Client: My target is an LprI-like lysozyme inhibitor N-terminal domain protein from Acetobacter: MDAAGGVDPAMIECGGQELERRNADLNRAYKALSTKVVRGEVLAHLRTSERSWMKFRDDECDLIGAAYGDGSLTKILFQQCLIDATKTRTKTLENYLQQPDFSQP

The starting nanobody, numbered sequentially rather than by an antibody scheme, is: QVQLQESGGGLVQAGGSLRLSCAASGRTDSIYSMGWFRQAPGKEREFVAAVIFSYDLTYYADSVKGRFTISRDNAKNTVFLQMNSLKPEDTAVYYCAGAEGTGSIFNPLGYDYWGKGTQVTVSS

Modelled complex:
Amino acid sequence: MDAAGGVDPAMIECGGQELERRNADLNRAYKALSTKVVRGEVLAHLRTSERSWMKFRDDECDLIGAAYGDGSLTKILFQQCLIDATKTRTKTLENYLQQPDFSQP
Amino acid sequence: QVQLQESGGGLVQAGGSLRLSCAASGRTDSIYSMGWFRQAPGKEREFVAAVIFSYDLTYYADSVKGRFTISRDNAKNTVFLQMNSLKPEDTAVYYCAGAEGTGSIFNPLGYDYWGKGTQVTVSS
Repeated sequence: MDAAGGVDPAMIECGGQELERRNADLNRAYKALSTKVVRGEVLAHLRTSERSWMKFRDDECDLIGAAYGDGSLTKILFQQCLIDATKTRTKTLENYLQQPDFSQP
Repeated sequence: QVQLQESGGGLVQAGGSLRLSCAASGRTDSIYSMGWFRQAPGKEREFVAAVIFSYDLTYYADSVKGRFTISRDNAKNTVFLQMNSLKPEDTAVYYCAGAEGTGSIFNPLGYDYWGKGTQVTVSS
């Protein structure tokens, strides 16, 4: 398969820039939530949950790439999956920030 | 079980080039992605470049785009960082990192394995 399998390299670059921005949003939400959680056991669970979610995201996006991709399209679908999953996780963490129970001593 | 060893650092004048290598040994079939990070004195470790092996997807920090290229030798467990048009602000210890997943690509906390680092010094 040639590298030009119908995918514009600019699309891959644009997606990479979007992923960087969405990852920055996620990191900001995670850091804010981690700062508000005062109980050590809850903080440990938050870290474990985030690590498990990252592993799940990787596996899910591998599934999408393998099931639907071919050549450069595989890259686009994998990358878009990472973007979408990261956006969704960010909203979840932002919702937790609004819950008073996470900041309780 | 995975060991990473950087090489290729050194002193170079501004505008010059260097090529860093990172050789992986041990249980390397578990490595899904590799990246380069750098740390200047008094600063936090920052992302430079990464590659996701299965997709050959590459990512670069804005500060190095167009100047640095990450690549991989598929016949060897080695990743390279070609650094062109070097600037004094590129001076740092450069670290190779490896992950059993995407490593969050940009976030050092997502990487499982780290090399000891190699010094790159760019004189003006």

How does it sit?

Consultant: Every structure and effect here is a model's prediction, unverified by measurement. The nanobody lies against helices. CDR1's Y32 and CDR2's Y55 hydrogen-bond to target D62, while Y55 and L57 cover target K75 and F78. CDR2's Y59 reaches target G16, L19 and Q79. In CDR3, T102 hydrogen-bonds to target R57 and D58, and F106 rests on target L19, E20 and N23.

Client: How would you classify the effect of Y32V+L57D on affinity?

Consultant: Strongly detrimental, as predicted, with no reliable pose. Valine cannot supply Y32's hydrogen bond to target D62, and aspartate puts a charge where leucine covered target F78. Either could be costly.

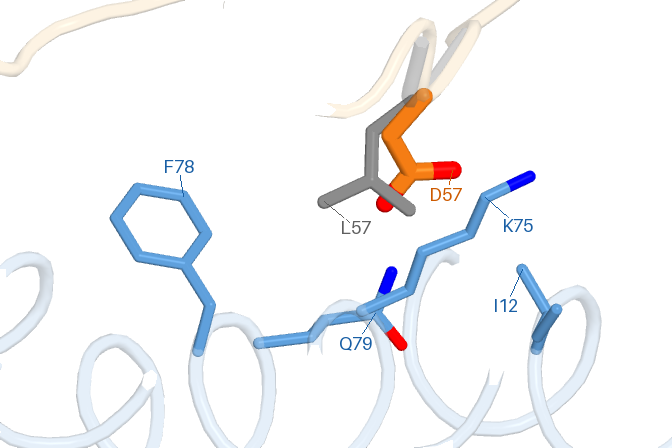
L57D near target K75 and F78, with the variant laid onto the parent's pose (old side chain gray, new orange, target blue). Throughout, dashed lines are the polar contacts of just the one model drawn; only those that persist from model to model count as bonds in the text.

Client: Tighter or looser binding after Y32T+L57I+S104N?

Consultant: Looser, the model says, and the placement is uncertain. Isoleucine stays hydrophobic but branches nearer the backbone, and threonine shortens position 32. CDR3's S104 only grazed the target. I cannot separate the three effects.

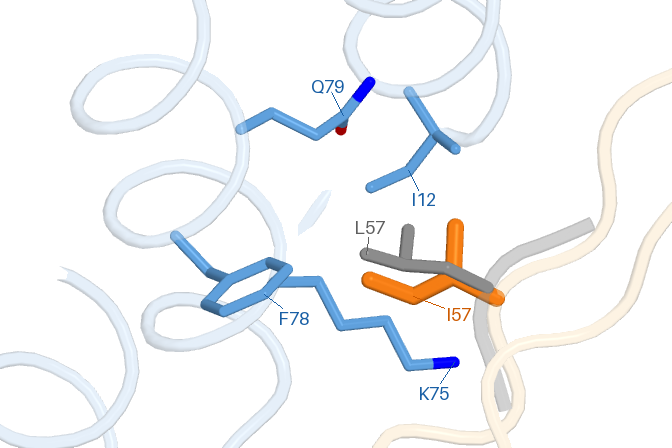
L57I beside target K75, F78 and Q79.

Client: Does Y32N+T102R compromise binding?

Consultant: No, it's a predicted improvement, and becomes the parent. N32 leaves the interface, while R102 trades threonine's hydrogen bonds for a salt bridge with target D62, still touching target F78. Binder Y55 loses its bond to that aspartate, but framework E44 pairs with target K31. Arginine plausibly suits this acidic patch, though the mutations share the credit.

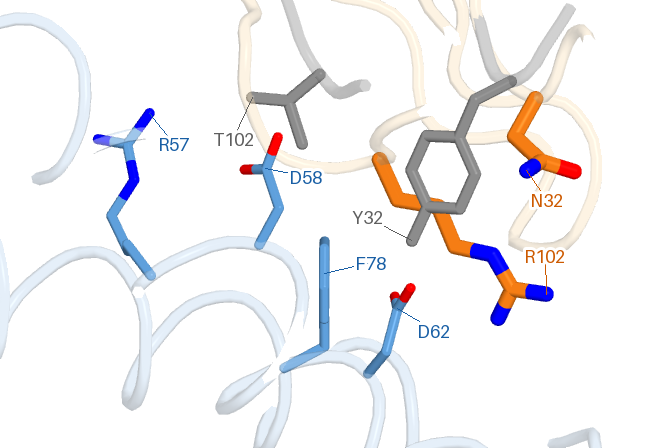
T102R+Y32N with target R57, D58, D62 and F78.

Client: Does L57K+G103S+L109V improve binding?

Consultant: No, predicted binding is much worse, and no convincing pose emerges. Lysine would face target K75, a like charge. In CDR3, serine may disturb G103's backbone bonds to target R57 and D58, and valine has less reach than L109, which lay against target R47, E50 and M54.

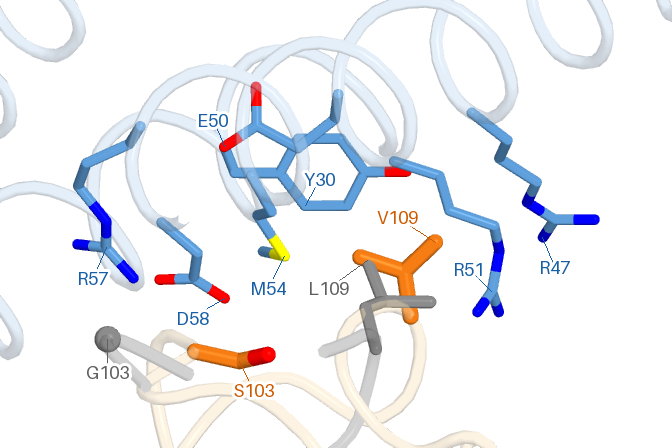
L109V+G103S near target E50, M54, R57 and D58.

Client: Is L57N+Y59L+N107R enhancing, neutral or detrimental?

Consultant: Detrimental in the model, and the nanobody docks differently. Binder positions 57 and 59 abandon target K75 and G16 for target R51. CDR3's residue 107 moves from target M54 to a salt bridge with target D62. These contacts apparently don't replace the original fit.

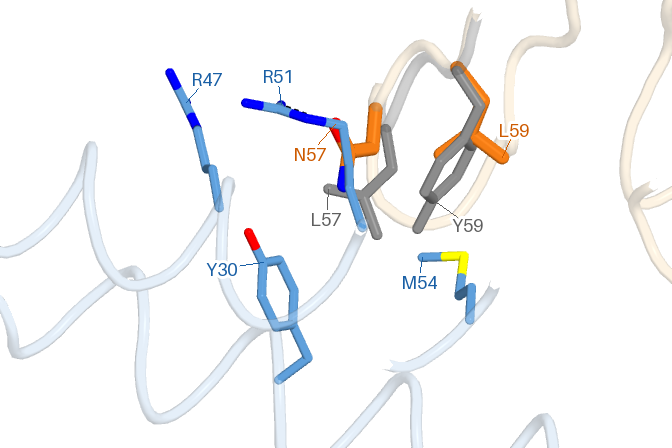
L57N+Y59L near target R51 and M54, with the old binder laid onto the new pose.

Client: Tighter or looser with F106L+G110E?

Consultant: Much looser, by prediction. The smaller L106 loses target L19. E110, in CDR3, gains a salt bridge to target R57, but binder G103 loses its bond to that arginine and binder D112 its pairing with target K55. A new charge pair may just displace existing interactions.

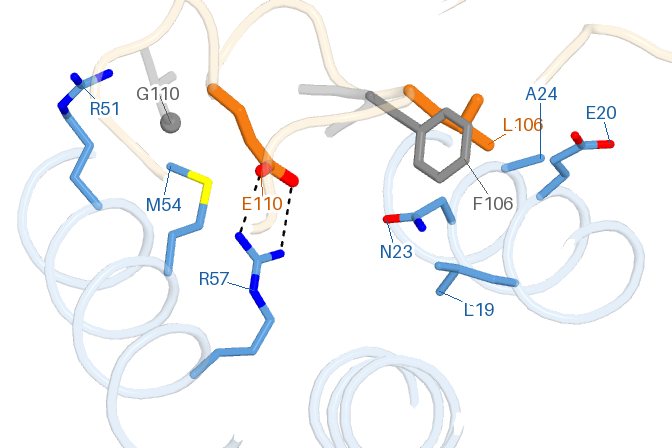
F106L+G110E with target L19, E20, N23, M54 and R57.

Client: Does D56T+G103S+G110S compromise binding?

Consultant: Yes, it's expected to, so the parent stays. CDR2's position 56 remains unengaged, and 110 marginal. S103 touches target D58 and L82 but lacks glycine's backbone bonds, suggesting the loop needs glycine's conformational freedom. Binder D112 also loses target K55.

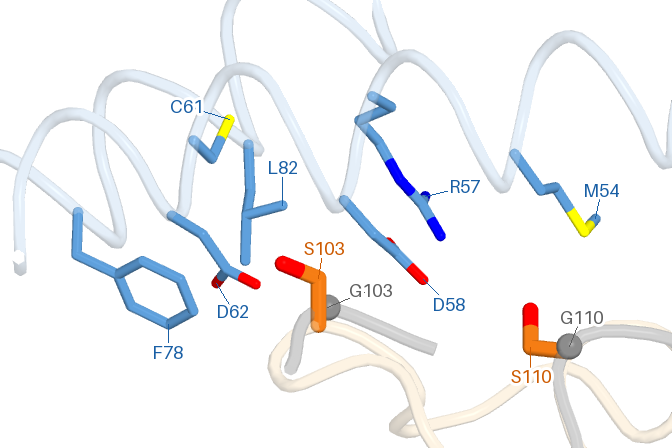
G103S+G110S around target M54, R57, D58 and L82.

Client: Does Y55K+L57F+L109K improve binding?

Consultant: No, the prediction is far worse, without a trustworthy pose. Y55 covered target G65, K75 and F78, while L109 sat by target R47, R51 and M54. Both lysines bring positive charge toward basic residues, which could repel them.

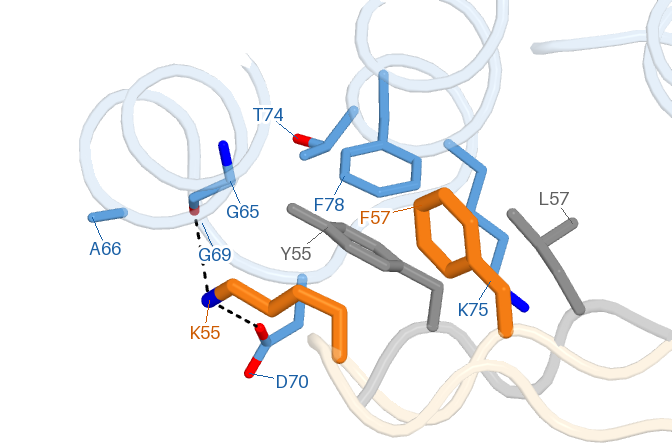
L57F+Y55K near target G65, T74, K75 and F78.

Client: How would you classify D56K+L57F+D112L?

Consultant: As strongly detrimental to predicted affinity. F57 actually touches more, adding target F78 and Q79, and K56 makes no lasting contact. At CDR3's position 112, leucine forfeits salt bridges to target R51 and K55. That loss may matter, but the cause isn't isolated.

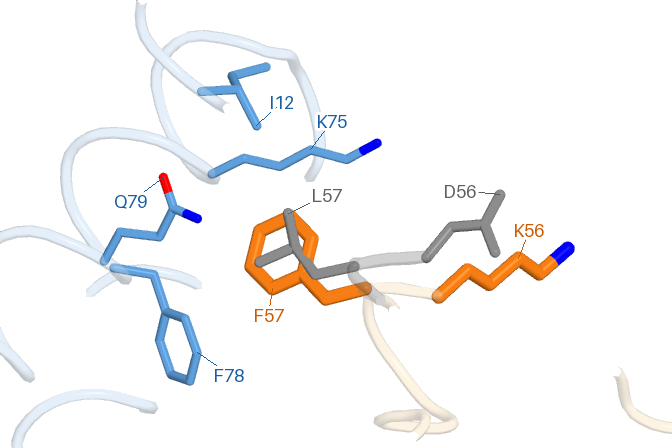
L57F+D56K beside target K75, F78 and Q79.

Client: Tighter or looser after Y55R+D56Y+Y111E?

Consultant: Looser, as modelled. R55 forms a salt bridge with target D62 but gives up tyrosine's contacts with target K75. Y56 and CDR3's E111 only brush the target. Binder R102 already pairs with target D62, so a second arginine may add little.

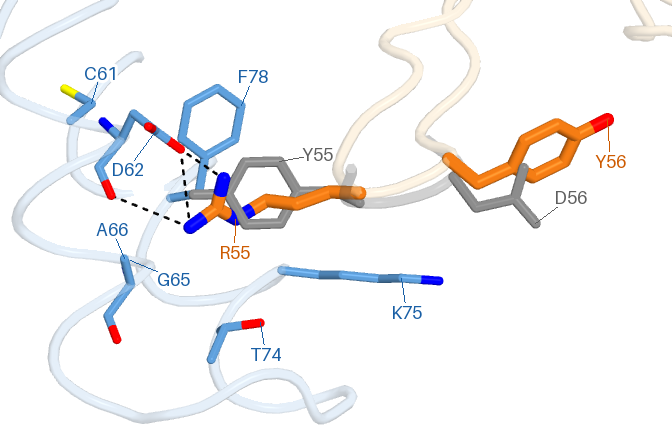
Y55R+D56Y with target D62, G65, K75 and F78.

Client: Does R102S+N107T+D112N compromise binding?

Consultant: No, the model favors it, making it the new parent. S102 replaces the salt bridge to target D62 with a hydrogen bond, and binder Y55 bonds there again. T107 keeps target M54 and adds hydrogen bonds to target N23 and N27. N112 loses its salt bridges, so those appear dispensable here.

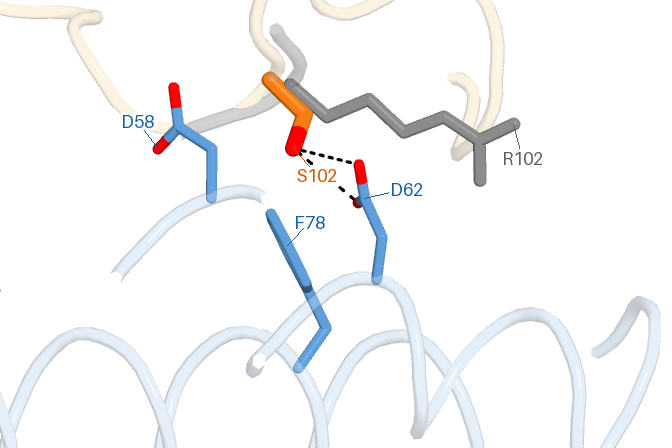
R102S beside target D58, D62 and F78.

Client: Does D29S+T107Q+P108V improve binding?

Consultant: No, it's predicted to be roughly neutral, and isn't kept. Q107 holds target N23 and M54, exchanging a hydrogen bond to target N27 for one to target R57, perhaps an even trade. CDR1's position 29 and CDR3's 108 make no persistent contact before or after.

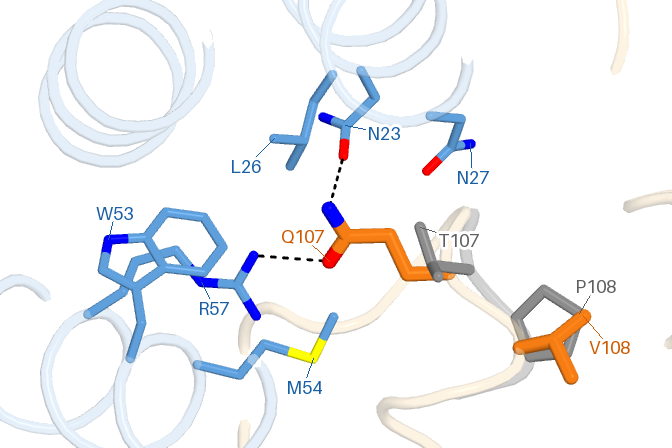
T107Q+P108V near target N23, N27, M54 and R57.

Client: Is S102R+N112D enhancing, neutral or detrimental?

Consultant: Detrimental, according to the model. Salt bridges return, binder R102 to target D62 and binder D112 to target R51. However, binder T107 loses its bond to target N23, and CDR2 loses some packing against target G65 and F78. The charge pairs may come at the expense of fit elsewhere.

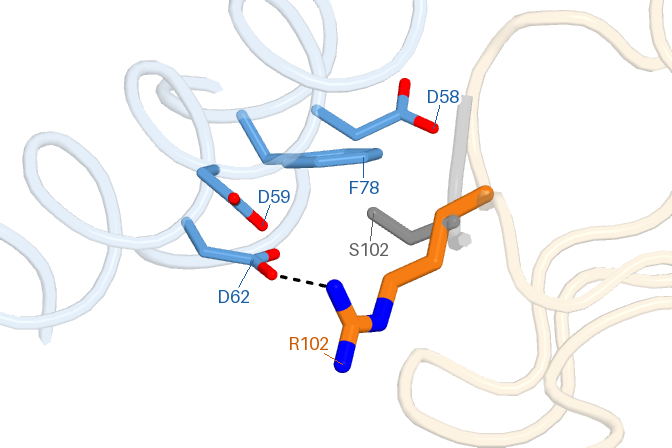
S102R with target D58, D59, D62 and F78.

Client: Tighter or looser after Y55S+S102D?

Consultant: Far looser in the prediction, with no settled pose. Serine removes the ring covering target G65, T74 and F78. Aspartate at 102 would face target D58 and D62, where repulsion is likely.

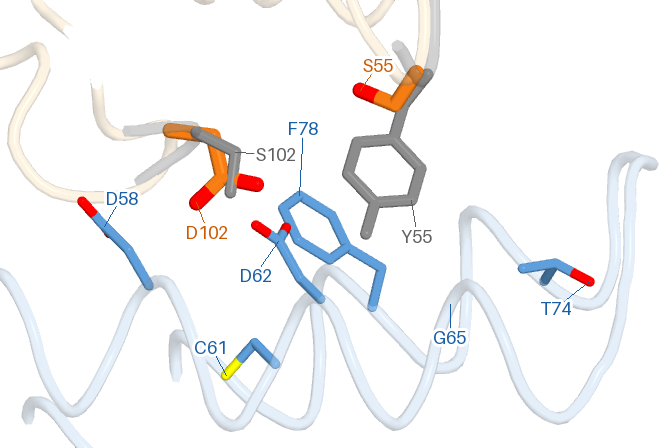
S102D+Y55S near target D58, D62, T74 and F78.

Client: Does N32D+S33T+G101S compromise binding?

Consultant: Yes, severely, the model suggests. Both CDR1 positions stay off the target, while CDR3's S101 gains a hydrogen bond to target D58 and binder T107 loses one to target N23. These contacts don't explain so large a drop.

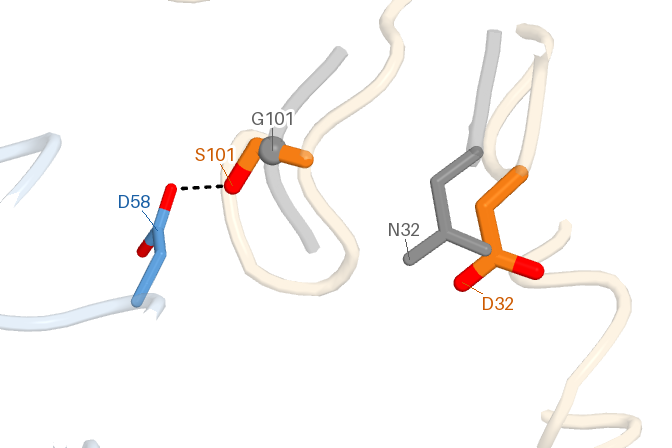
G101S+N32D with target D58.

Client: Does Y55W+F106V+G110A improve binding?

Consultant: No, computed binding is much worse. W55 keeps tyrosine's contacts and adds target K75, and A110 settles against target M54. V106 gains a backbone bond to target N27 but loses target L19, and binder T107's bond to target N23 disappears. Shrinking 106 is a suspect, though tryptophan's bulk could also hurt.

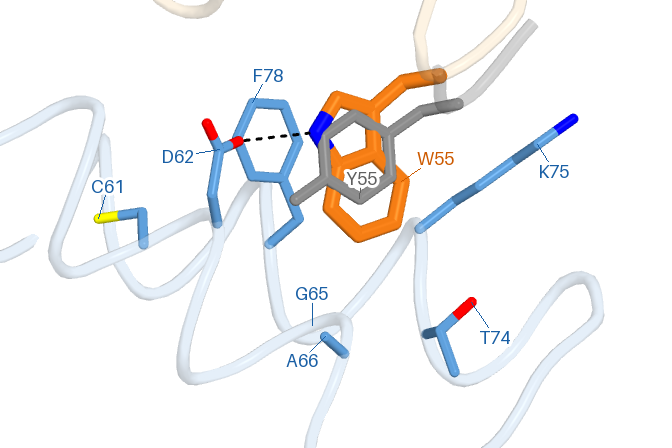
Y55W among target D62, G65, T74, K75 and F78.

Client: How would you classify G103R+I105L+L109E?

Consultant: Strongly detrimental, as predicted, with a shifted pose. R103 lies on target L26 without glycine's backbone bonds, and CDR3's L105 loses even isoleucine's slight contact. E109 leaves the patch around target Y30, E50, R51 and M54, which probably suits a hydrophobic side chain better.

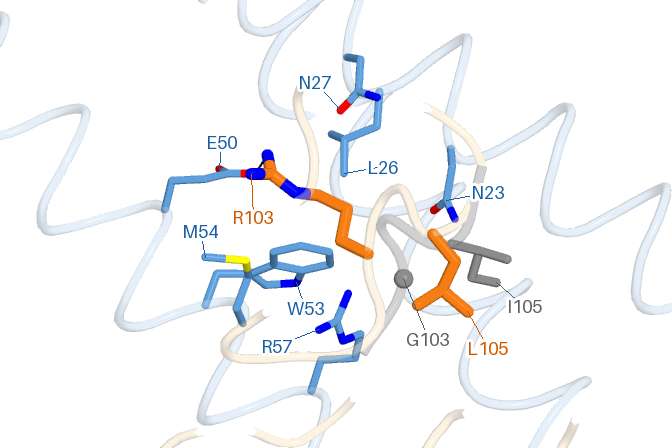
G103R+I105L near target L26, M54 and R57, with the old binder laid onto the new pose.

Client: Tighter or looser after S102R+T107Q+P108V?

Consultant: Tighter, the model predicts, and this becomes the parent. R102 forms its salt bridge with target D62, and Q107 hydrogen-bonds to target N23, N27 and R57 together. V108 stays off the target, while binder Y55 swaps its bond to target D62 for a backbone bond to target K75. Each mutation appeared earlier without a gain, so the benefit seems to depend on the combination.

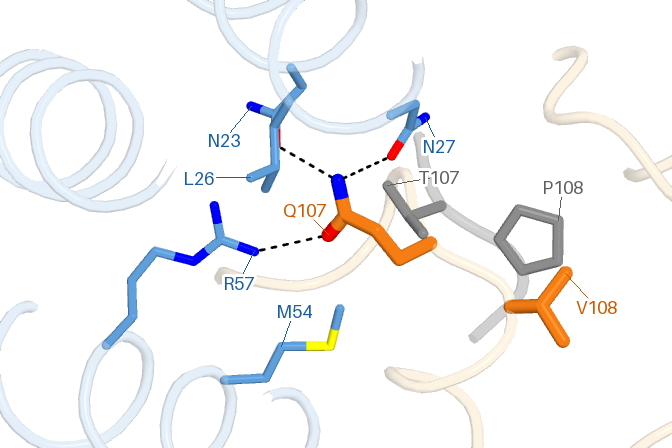
T107Q+P108V with target N23, N27, M54 and R57.

Client: Does L57S+S104I+F106G compromise binding?

Consultant: Yes, heavily, by prediction, and no dependable pose remains. In the parent, S104 hydrogen-bonds to target R57, D58 and the backbone of M54, which isoleucine's side chain cannot do. The other mutations strip away L57's packing on target K75 and Q79, and F106's on target L19, E20 and N23.

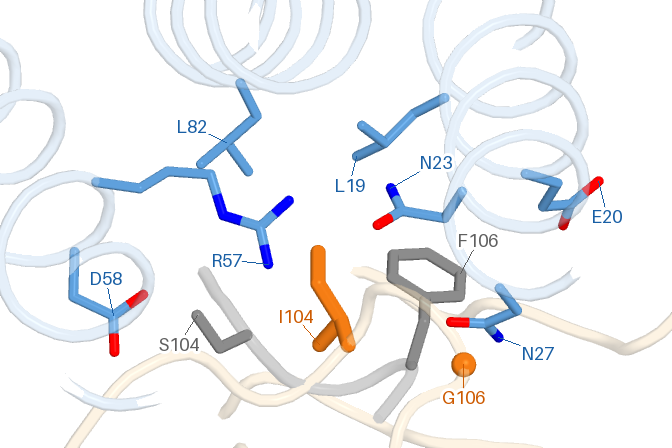
S104I+F106G near target L19, N23, R57 and D58, with the variant laid onto the parent's pose.

Client: Which design is best overall?

Consultant: The one carrying Y32N+T102R+N107Q+P108V+D112N relative to the start. Its predicted binding is far better, and its modelled interface is confident. The sequence is: QVQLQESGGGLVQAGGSLRLSCAASGRTDSINSMGWFRQAPGKEREFVAAVIFSYDLTYYADSVKGRFTISRDNAKNTVFLQMNSLKPEDTAVYYCAGAEGRGSIFQVLGYNYWGKGTQVTVSS

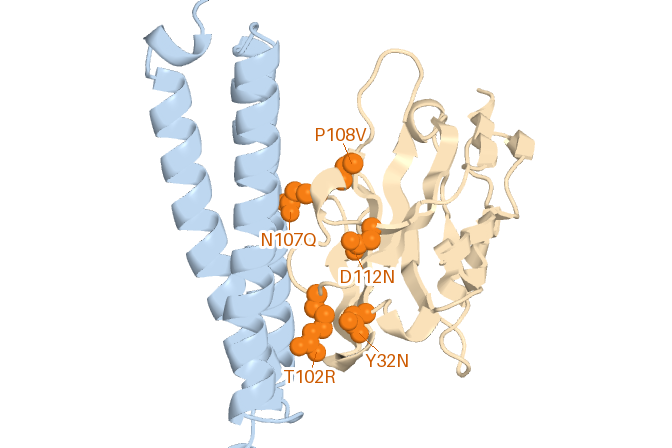
The final complex, target pale blue and binder pale orange, with side chains that differ from the start as orange spheres.

Client: So what does this target want from a binder?

Consultant: The predictions favor aromatic and hydrophobic packing around a polar CDR3 core. In the binder, I52, Y55 and L57 cover the patch around target K75 and F78. Y59 and F106 flank target L19 and E20, and L109 rests on target M54.

In that core, they favor glycine at 103 and serine at 104 for hydrogen bonds around target R57 and D58. Position 102 does well with a donor for target D62, arginine or serine depending on its neighbors. Position 107 suits a neutral polar side chain reaching target N23 and N27, with glutamine also reaching target R57.

They disfavor smaller residues at binder position 106, charges at 55 or 109, an acid at 102, and replacing L57 or the glycines at 101, 103 and 110. Those mutations always came with others, so individual blame is uncertain. Above all, avoid adding a salt bridge or extra contact at the cost of the existing packing and hydrogen bonds.